Engineer: The target is an extracellular repeat protein of the HAF family from Acetobacteraceae, possibly just one domain of it: MLRLMLAATALALPMLASPAAAQRAGFYAVEGVGGDGTRYTGAVQFTPTGPQTWRLSWRVGGETINGIGVSNGKVLAVAYTQGGTLGAVLYDIGPDGTMLGSWTAGREGGVGTERLIPR

The starting design is a 67-residue minibinder: SDDDEKELRKELIMLLLILVKRRGKDKGNGESISKIKDKIISVVSDFFGADKDEVRKEVEEVEKEIQ

How does it sit on the target?

Analyst: The binder has two helices joined by a loop, and the prediction finds no reliable placement for it. All structures and binding effects here are computed, not measured, and may be mistaken.

Engineer: What does V20L do, in the binder's first helix?

Analyst: Predicted binding is unchanged. Leucine lengthens the hydrophobic side chain, but neither version settles on the target, so there are no contacts to compare. The starting design remains the parent, the one each mutant is made from and judged against.

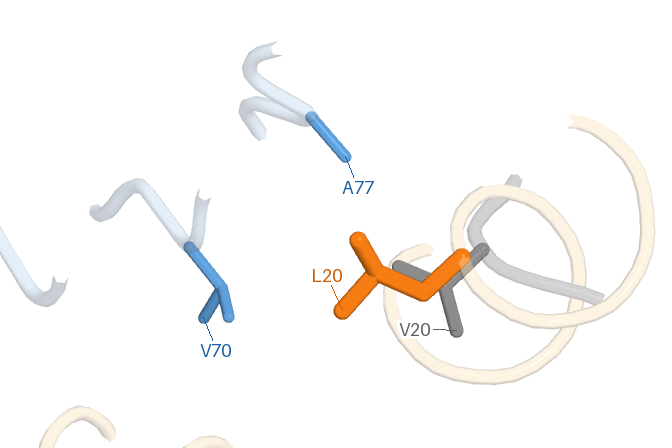
Binder mutation V20L near target V70 and A77, with the old side chain in gray, the new one in orange and target residues in blue. Dashes in these pictures mark polar contacts in a single prediction; the description keeps to bonds found in a majority of the models.

Engineer: What about K6R and L12I in the first helix, with F47W in the second?

Analyst: This mutant is predicted to boost binding and becomes the parent. The binder now has a defined position, with I12 against target A79 and L86, and W47 lying on target N66, G67 and I68. R6 makes no lasting contact. A broad indole ring suits the exposed backbone around a glycine, though this mutant alone cannot assign credit.

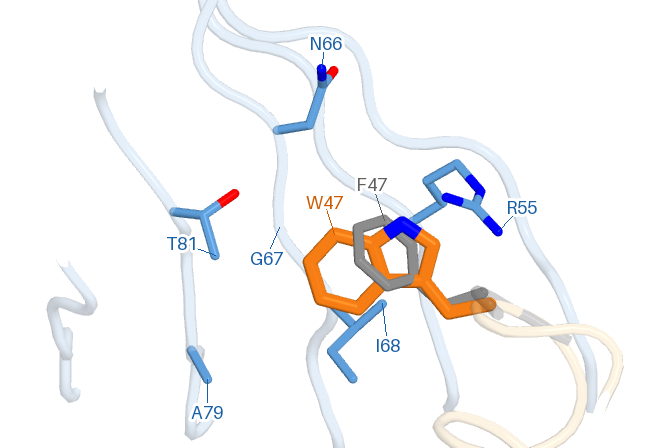
Binder mutation F47W beside target R55, N66, G67 and I68.

Engineer: Suppose only that position goes back, with W47F?

Analyst: It scores below the parent, so W47 stays. With phenylalanine, the binder has no dependable placement, even with R6 and I12 present. That isolates a contribution from tryptophan, whose larger ring probably covers target N66, G67 and I68 more fully.

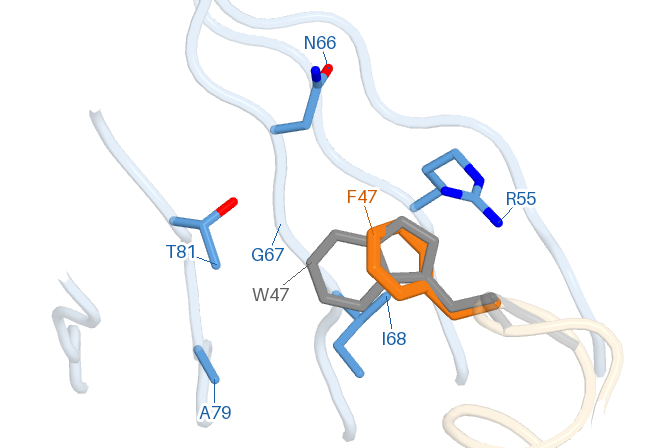
Binder mutation W47F, overlaid on the parent's pose, near target N66, G67 and I68.

Engineer: And G30I, in the loop?

Analyst: Predicted binding is improved, and I30 is carried forward. Neither residue keeps a steady hold on the target, so contacts don't explain the gain. Replacing flexible glycine with a branched residue might restrain the loop, but that is conjecture.

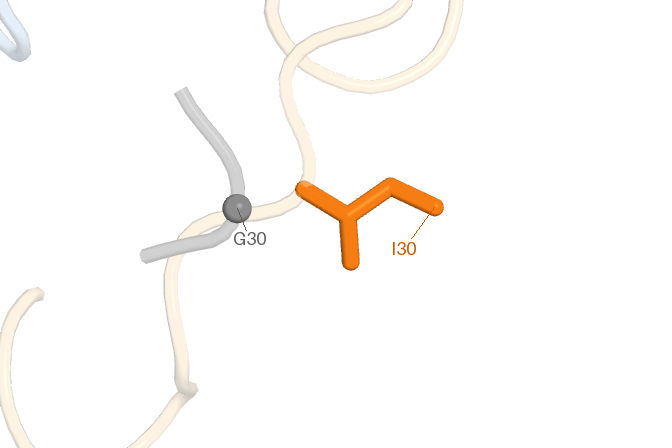
Binder mutation G30I, with no target residue close enough to show.

Engineer: How do V20L, K27W and V44L fare together?

Analyst: They are predicted to diminish binding, and the parent stands. Position 20 moves from target V70 to A77. W27 rests on target N72 and V75, giving up lysine's salt bridge to D92, while L44 presses on target I68, which valine only grazed. Elsewhere, binder I40 gains target V70, but binder L19, R23 and K39 lose their packing on target A77, V75 and Q52, respectively. The added bulk may shift the helices, though no single mutation can be blamed.

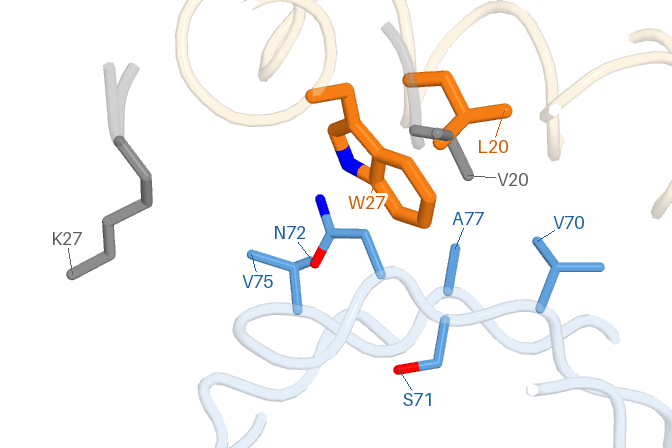
Binder mutations K27W and V20L near target V70, N72, V75 and A77, with the parent overlaid on the mutant's pose.

Engineer: What happens with K39N, in the second helix?

Analyst: Predicted binding is reduced, so K39 is kept. Lysine lies along target Q52, T53 and V70, and hydrogen-bonds to Q52 and the backbone of S71. Asparagine retains only the packing on T53. It is polar too, but apparently too short to reach the same partners.

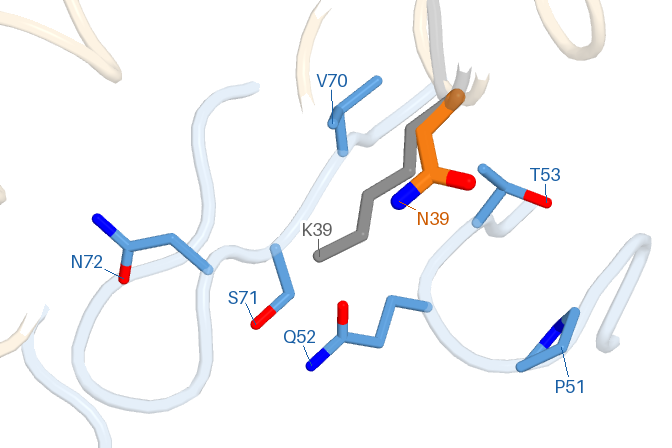
Binder mutation K39N among target Q52, T53, V70 and S71.

Engineer: What about L15S, L19I and V43L as a set?

Analyst: That mutant scores far below the parent and is dropped. In the parent, L15 covers target L86 and A88, L19 meets target A77 and L90, and V43 nestles among target T53, I68 and V70. The mutant has no convincing placement. Serine removes hydrophobic surface and the other two mutations change side-chain shape, so any of them could be responsible.

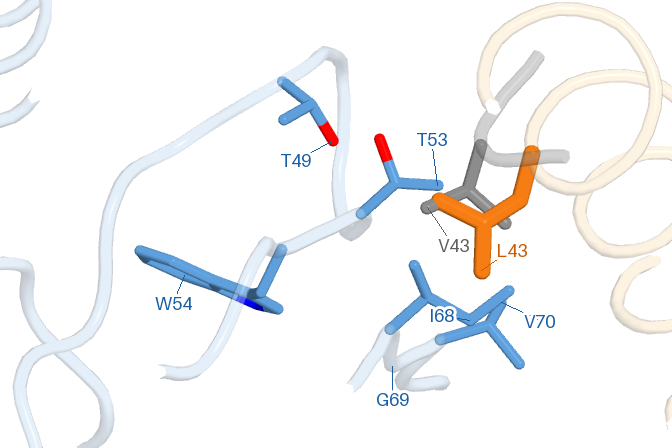
Binder mutation V43L near target T53, I68 and V70.

Engineer: And V43M by itself?

Analyst: Predicted binding is sharply reduced, and valine stays. The binder again loses its defined position. Methionine is hydrophobic but longer, which suggests that the space among target T53, I68 and V70 fits a compact side chain. The mutant containing V43L is consistent with that.

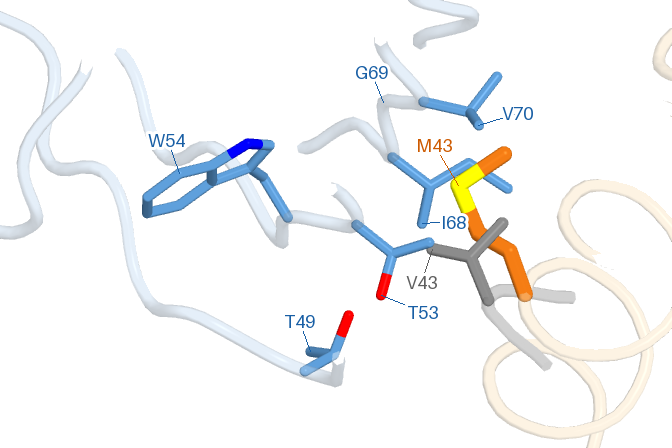
Binder mutation V43M beside target T53, I68 and V70.

Engineer: What does V20D do?

Analyst: It is predicted to diminish binding greatly, so the parent is retained. Binder V20 sits against target V70, whereas the aspartate version finds no consistent pose. Burying a carboxylate against a nonpolar side chain probably costs it water without supplying a polar partner.

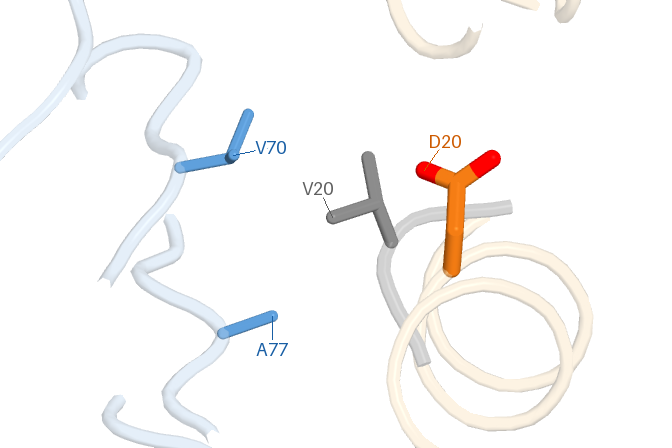
Binder mutation V20D near target V70 and A77.

Engineer: How about L16H and L19F, with E31Q in the loop?

Analyst: The combination scores well below the parent and is set aside. The parent's L16 lies on target I68, A77, V78 and A79, its L19 on target A77 and L90, and its E31 only brushes target Q52 and N72. The mutant cannot be placed reliably. A polar histidine or a bulky phenylalanine could disturb this close hydrophobic packing, but the effects aren't separable.

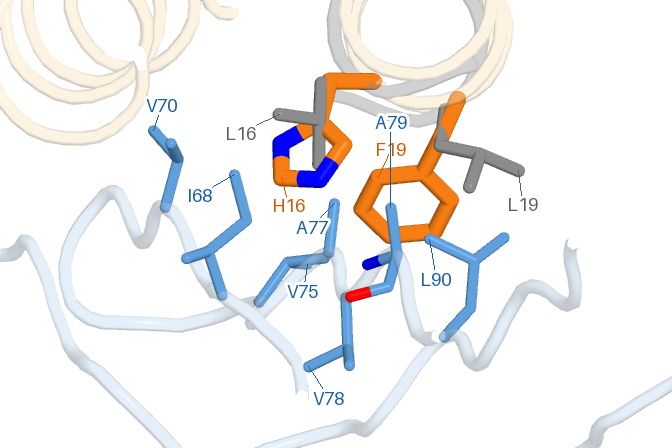
Binder mutations L16H and L19F, overlaid on the parent's pose, near target I68, A77, V78, A79 and L90.

Engineer: What does V20L do alone on the current parent?

Analyst: Here it is predicted to boost binding strongly, and it joins the parent. Valine touches target V70, while leucine spans both V70 and A77, although binder K39 loses its packing on target Q52. The extra reach seems to fill out the hydrophobic patch. It made no difference in the starting design, perhaps because there was no settled interface to extend. The result also points to K27W, V44L or their interplay with L20 as the problem in that earlier combination.

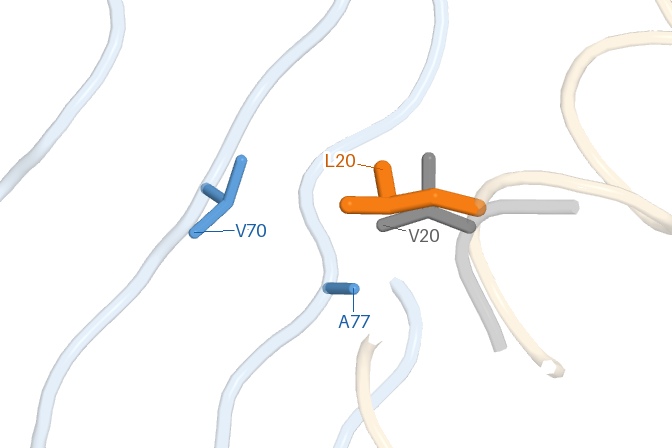
Binder mutation V20L alongside target V70 and A77.

Engineer: And K39I?

Analyst: Predicted binding is heavily reduced, and lysine remains. K39 still packs on target T53 and V70 and hydrogen-bonds to Q52 and the S71 backbone, but with isoleucine no clear pose emerges. Its shorter, branched side chain cannot make those bonds, so hydrophobic packing alone seems insufficient here.

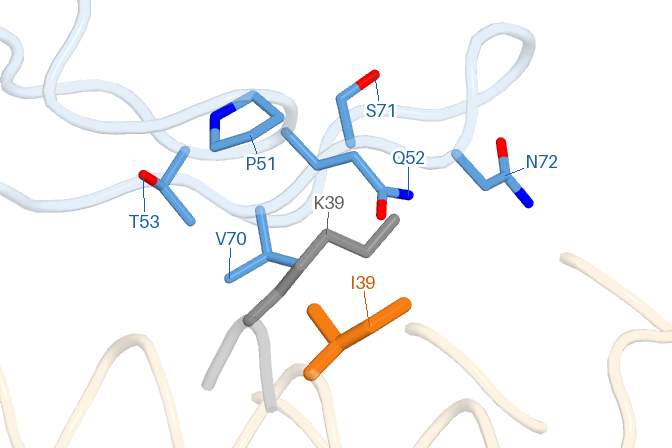
Binder mutation K39I near target Q52, T53, V70 and S71.

Engineer: What comes of E11L, I12V and N29T?

Analyst: This mutant scores far below the parent, and none of its mutations is kept. In the parent, E11 skims target L86 and I12 packs on target A79 and L86. N29, in the loop, touches target N72 and K74 and hydrogen-bonds to the N72 backbone. The mutant has no trustworthy placement. Trimming position 12 or disturbing the loop's bond could each matter, and E11L cannot be cleared either.

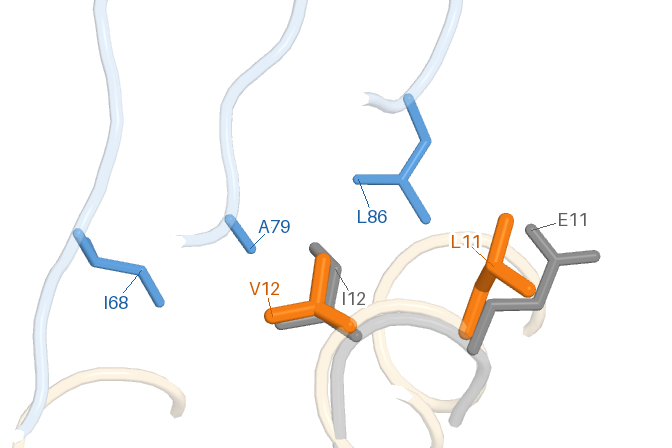
Binder mutations I12V and E11L, overlaid on the parent's pose, near target I68, A79 and L86.

Engineer: What about L19M?

Analyst: Predicted binding is improved, making this the new parent. Methionine keeps leucine's contacts with target A77 and L90 and adds A88. Its flexible, unbranched chain probably follows this surface more closely. Isoleucine and phenylalanine appeared here only alongside other mutations, so their own effects remain unknown.

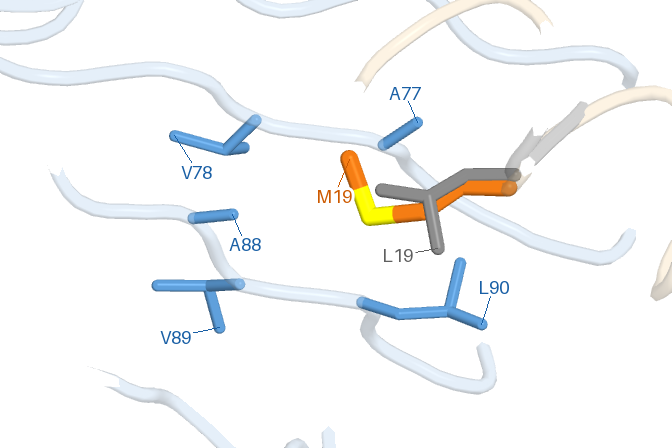
Binder mutation L19M against target A77, A88 and L90.

Engineer: And D4E, near the start of the first helix?

Analyst: It leaves predicted binding about the same and isn't adopted. Neither side chain has a persistent target contact, and the charge is preserved, so the interface has little reason to change.

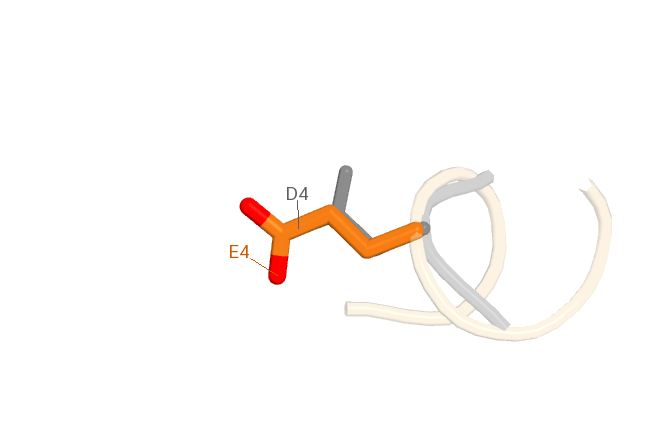
Binder mutation D4E, with no target residue near enough to draw.

Engineer: How does K39Q compare?

Analyst: It scores below the parent, which keeps K39. Glutamine preserves the hydrogen bond to target Q52 and the packing on V70, but loses T53 and the bond to the S71 backbone. Binder L16 picks up target A79, and binder E31 bonds to target Q52 and packs on N72, without making up the difference. Taken with asparagine and isoleucine, this suggests the site prefers lysine's combination of length and a charged, hydrogen-bonding tip.

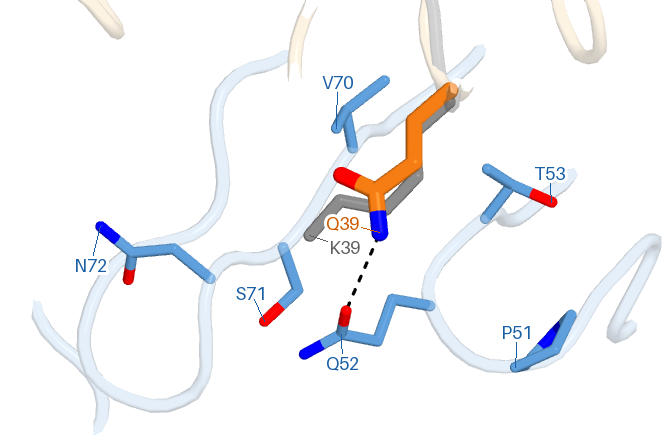
Binder mutation K39Q among target Q52, T53, V70 and S71.

Engineer: What about D3E, G24R and K27D, all in the first helix?

Analyst: Together they are predicted to boost binding, and all are carried forward. Position 3 has no steady contact before or after, and R24 has none where glycine grazed target N72. D27 just brushes target V75, giving up lysine's packing on K74 and salt bridge with D92. Binder L16 gains target A79, while binder W47 loses target Y80. These contacts don't readily explain the gain. Replacing glycine may stabilize the helix, but that mutation isn't tested alone.

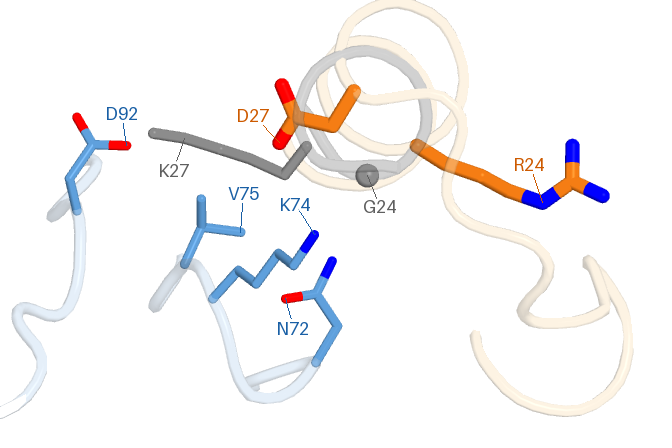
Binder mutations K27D and G24R near target N72, K74, V75 and D92.

Engineer: What does L16E do?

Analyst: Predicted binding is drastically reduced, so leucine is retained. L16 lies across target A77, V78 and A79, and with glutamate the binder no longer finds a definite pose. As with V20D, the likely cause is a charge placed against a nonpolar surface. The mutant containing L16H fits the same preference.

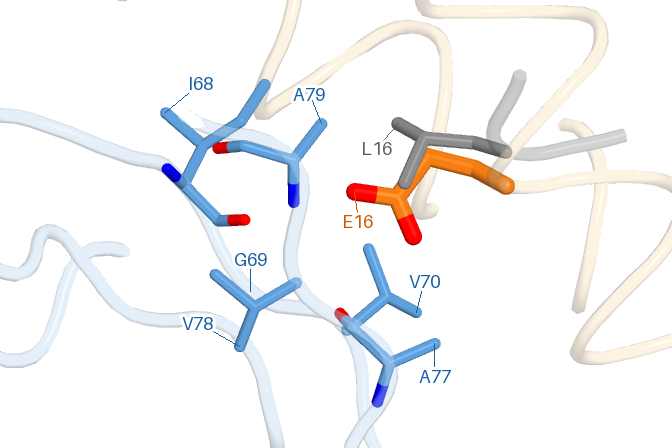
Binder mutation L16E near target I68, A77, V78 and A79.

Engineer: Which design comes out best overall?

Analyst: The one carrying D3E, K6R, L12I, L19M, V20L, G24R, K27D, G30I and F47W. It scores far above the start and has a confidently predicted interface. Its sequence is: SDEDERELRKEIIMLLLIMLKRRRKDDGNIESISKIKDKIISVVSDWFGADKDEVRKEVEEVEKEIQ

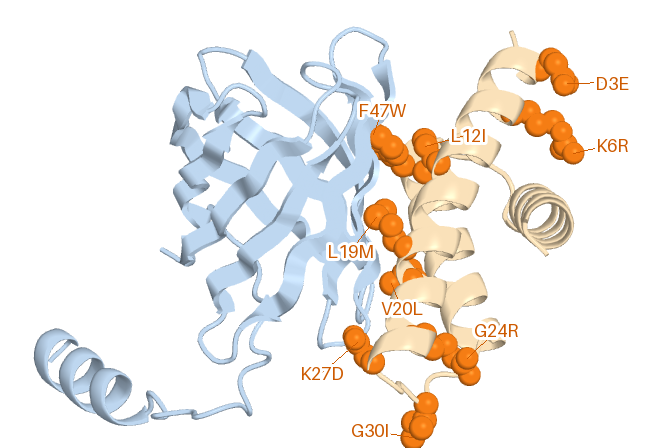
The final complex, with the target in pale blue, the binder in pale orange and side chains that differ from the start as orange spheres.

Engineer: So what does this target want from a binder?

Analyst: The predictions favor two helices laid against its largely hydrophobic strands. On the first, binder I12, L15, L16, M19 and L20 cover target V70, A77, V78, A79, L86, A88 and L90. Flexible methionine is preferred to leucine at 19, and leucine to valine at 20 once the binder has a settled pose. Binder R23 borders that patch, packing on target V75 and L90 and forming a salt bridge with D92.

On the second helix, they favor a long lysine at 39 to reach target Q52 and the S71 backbone, a compact valine at 43 among target T53, I68 and V70, and a broad tryptophan at 47 over target R55, N66, G67 and I68. Binder D46 adds packing on target T49 and a salt bridge with R55, though it is never varied.

The changes to avoid, by these predictions, are acidic residues at binder positions 16 and 20, a longer side chain at 43, a smaller ring at 47, and shorter, uncharged replacements for K39.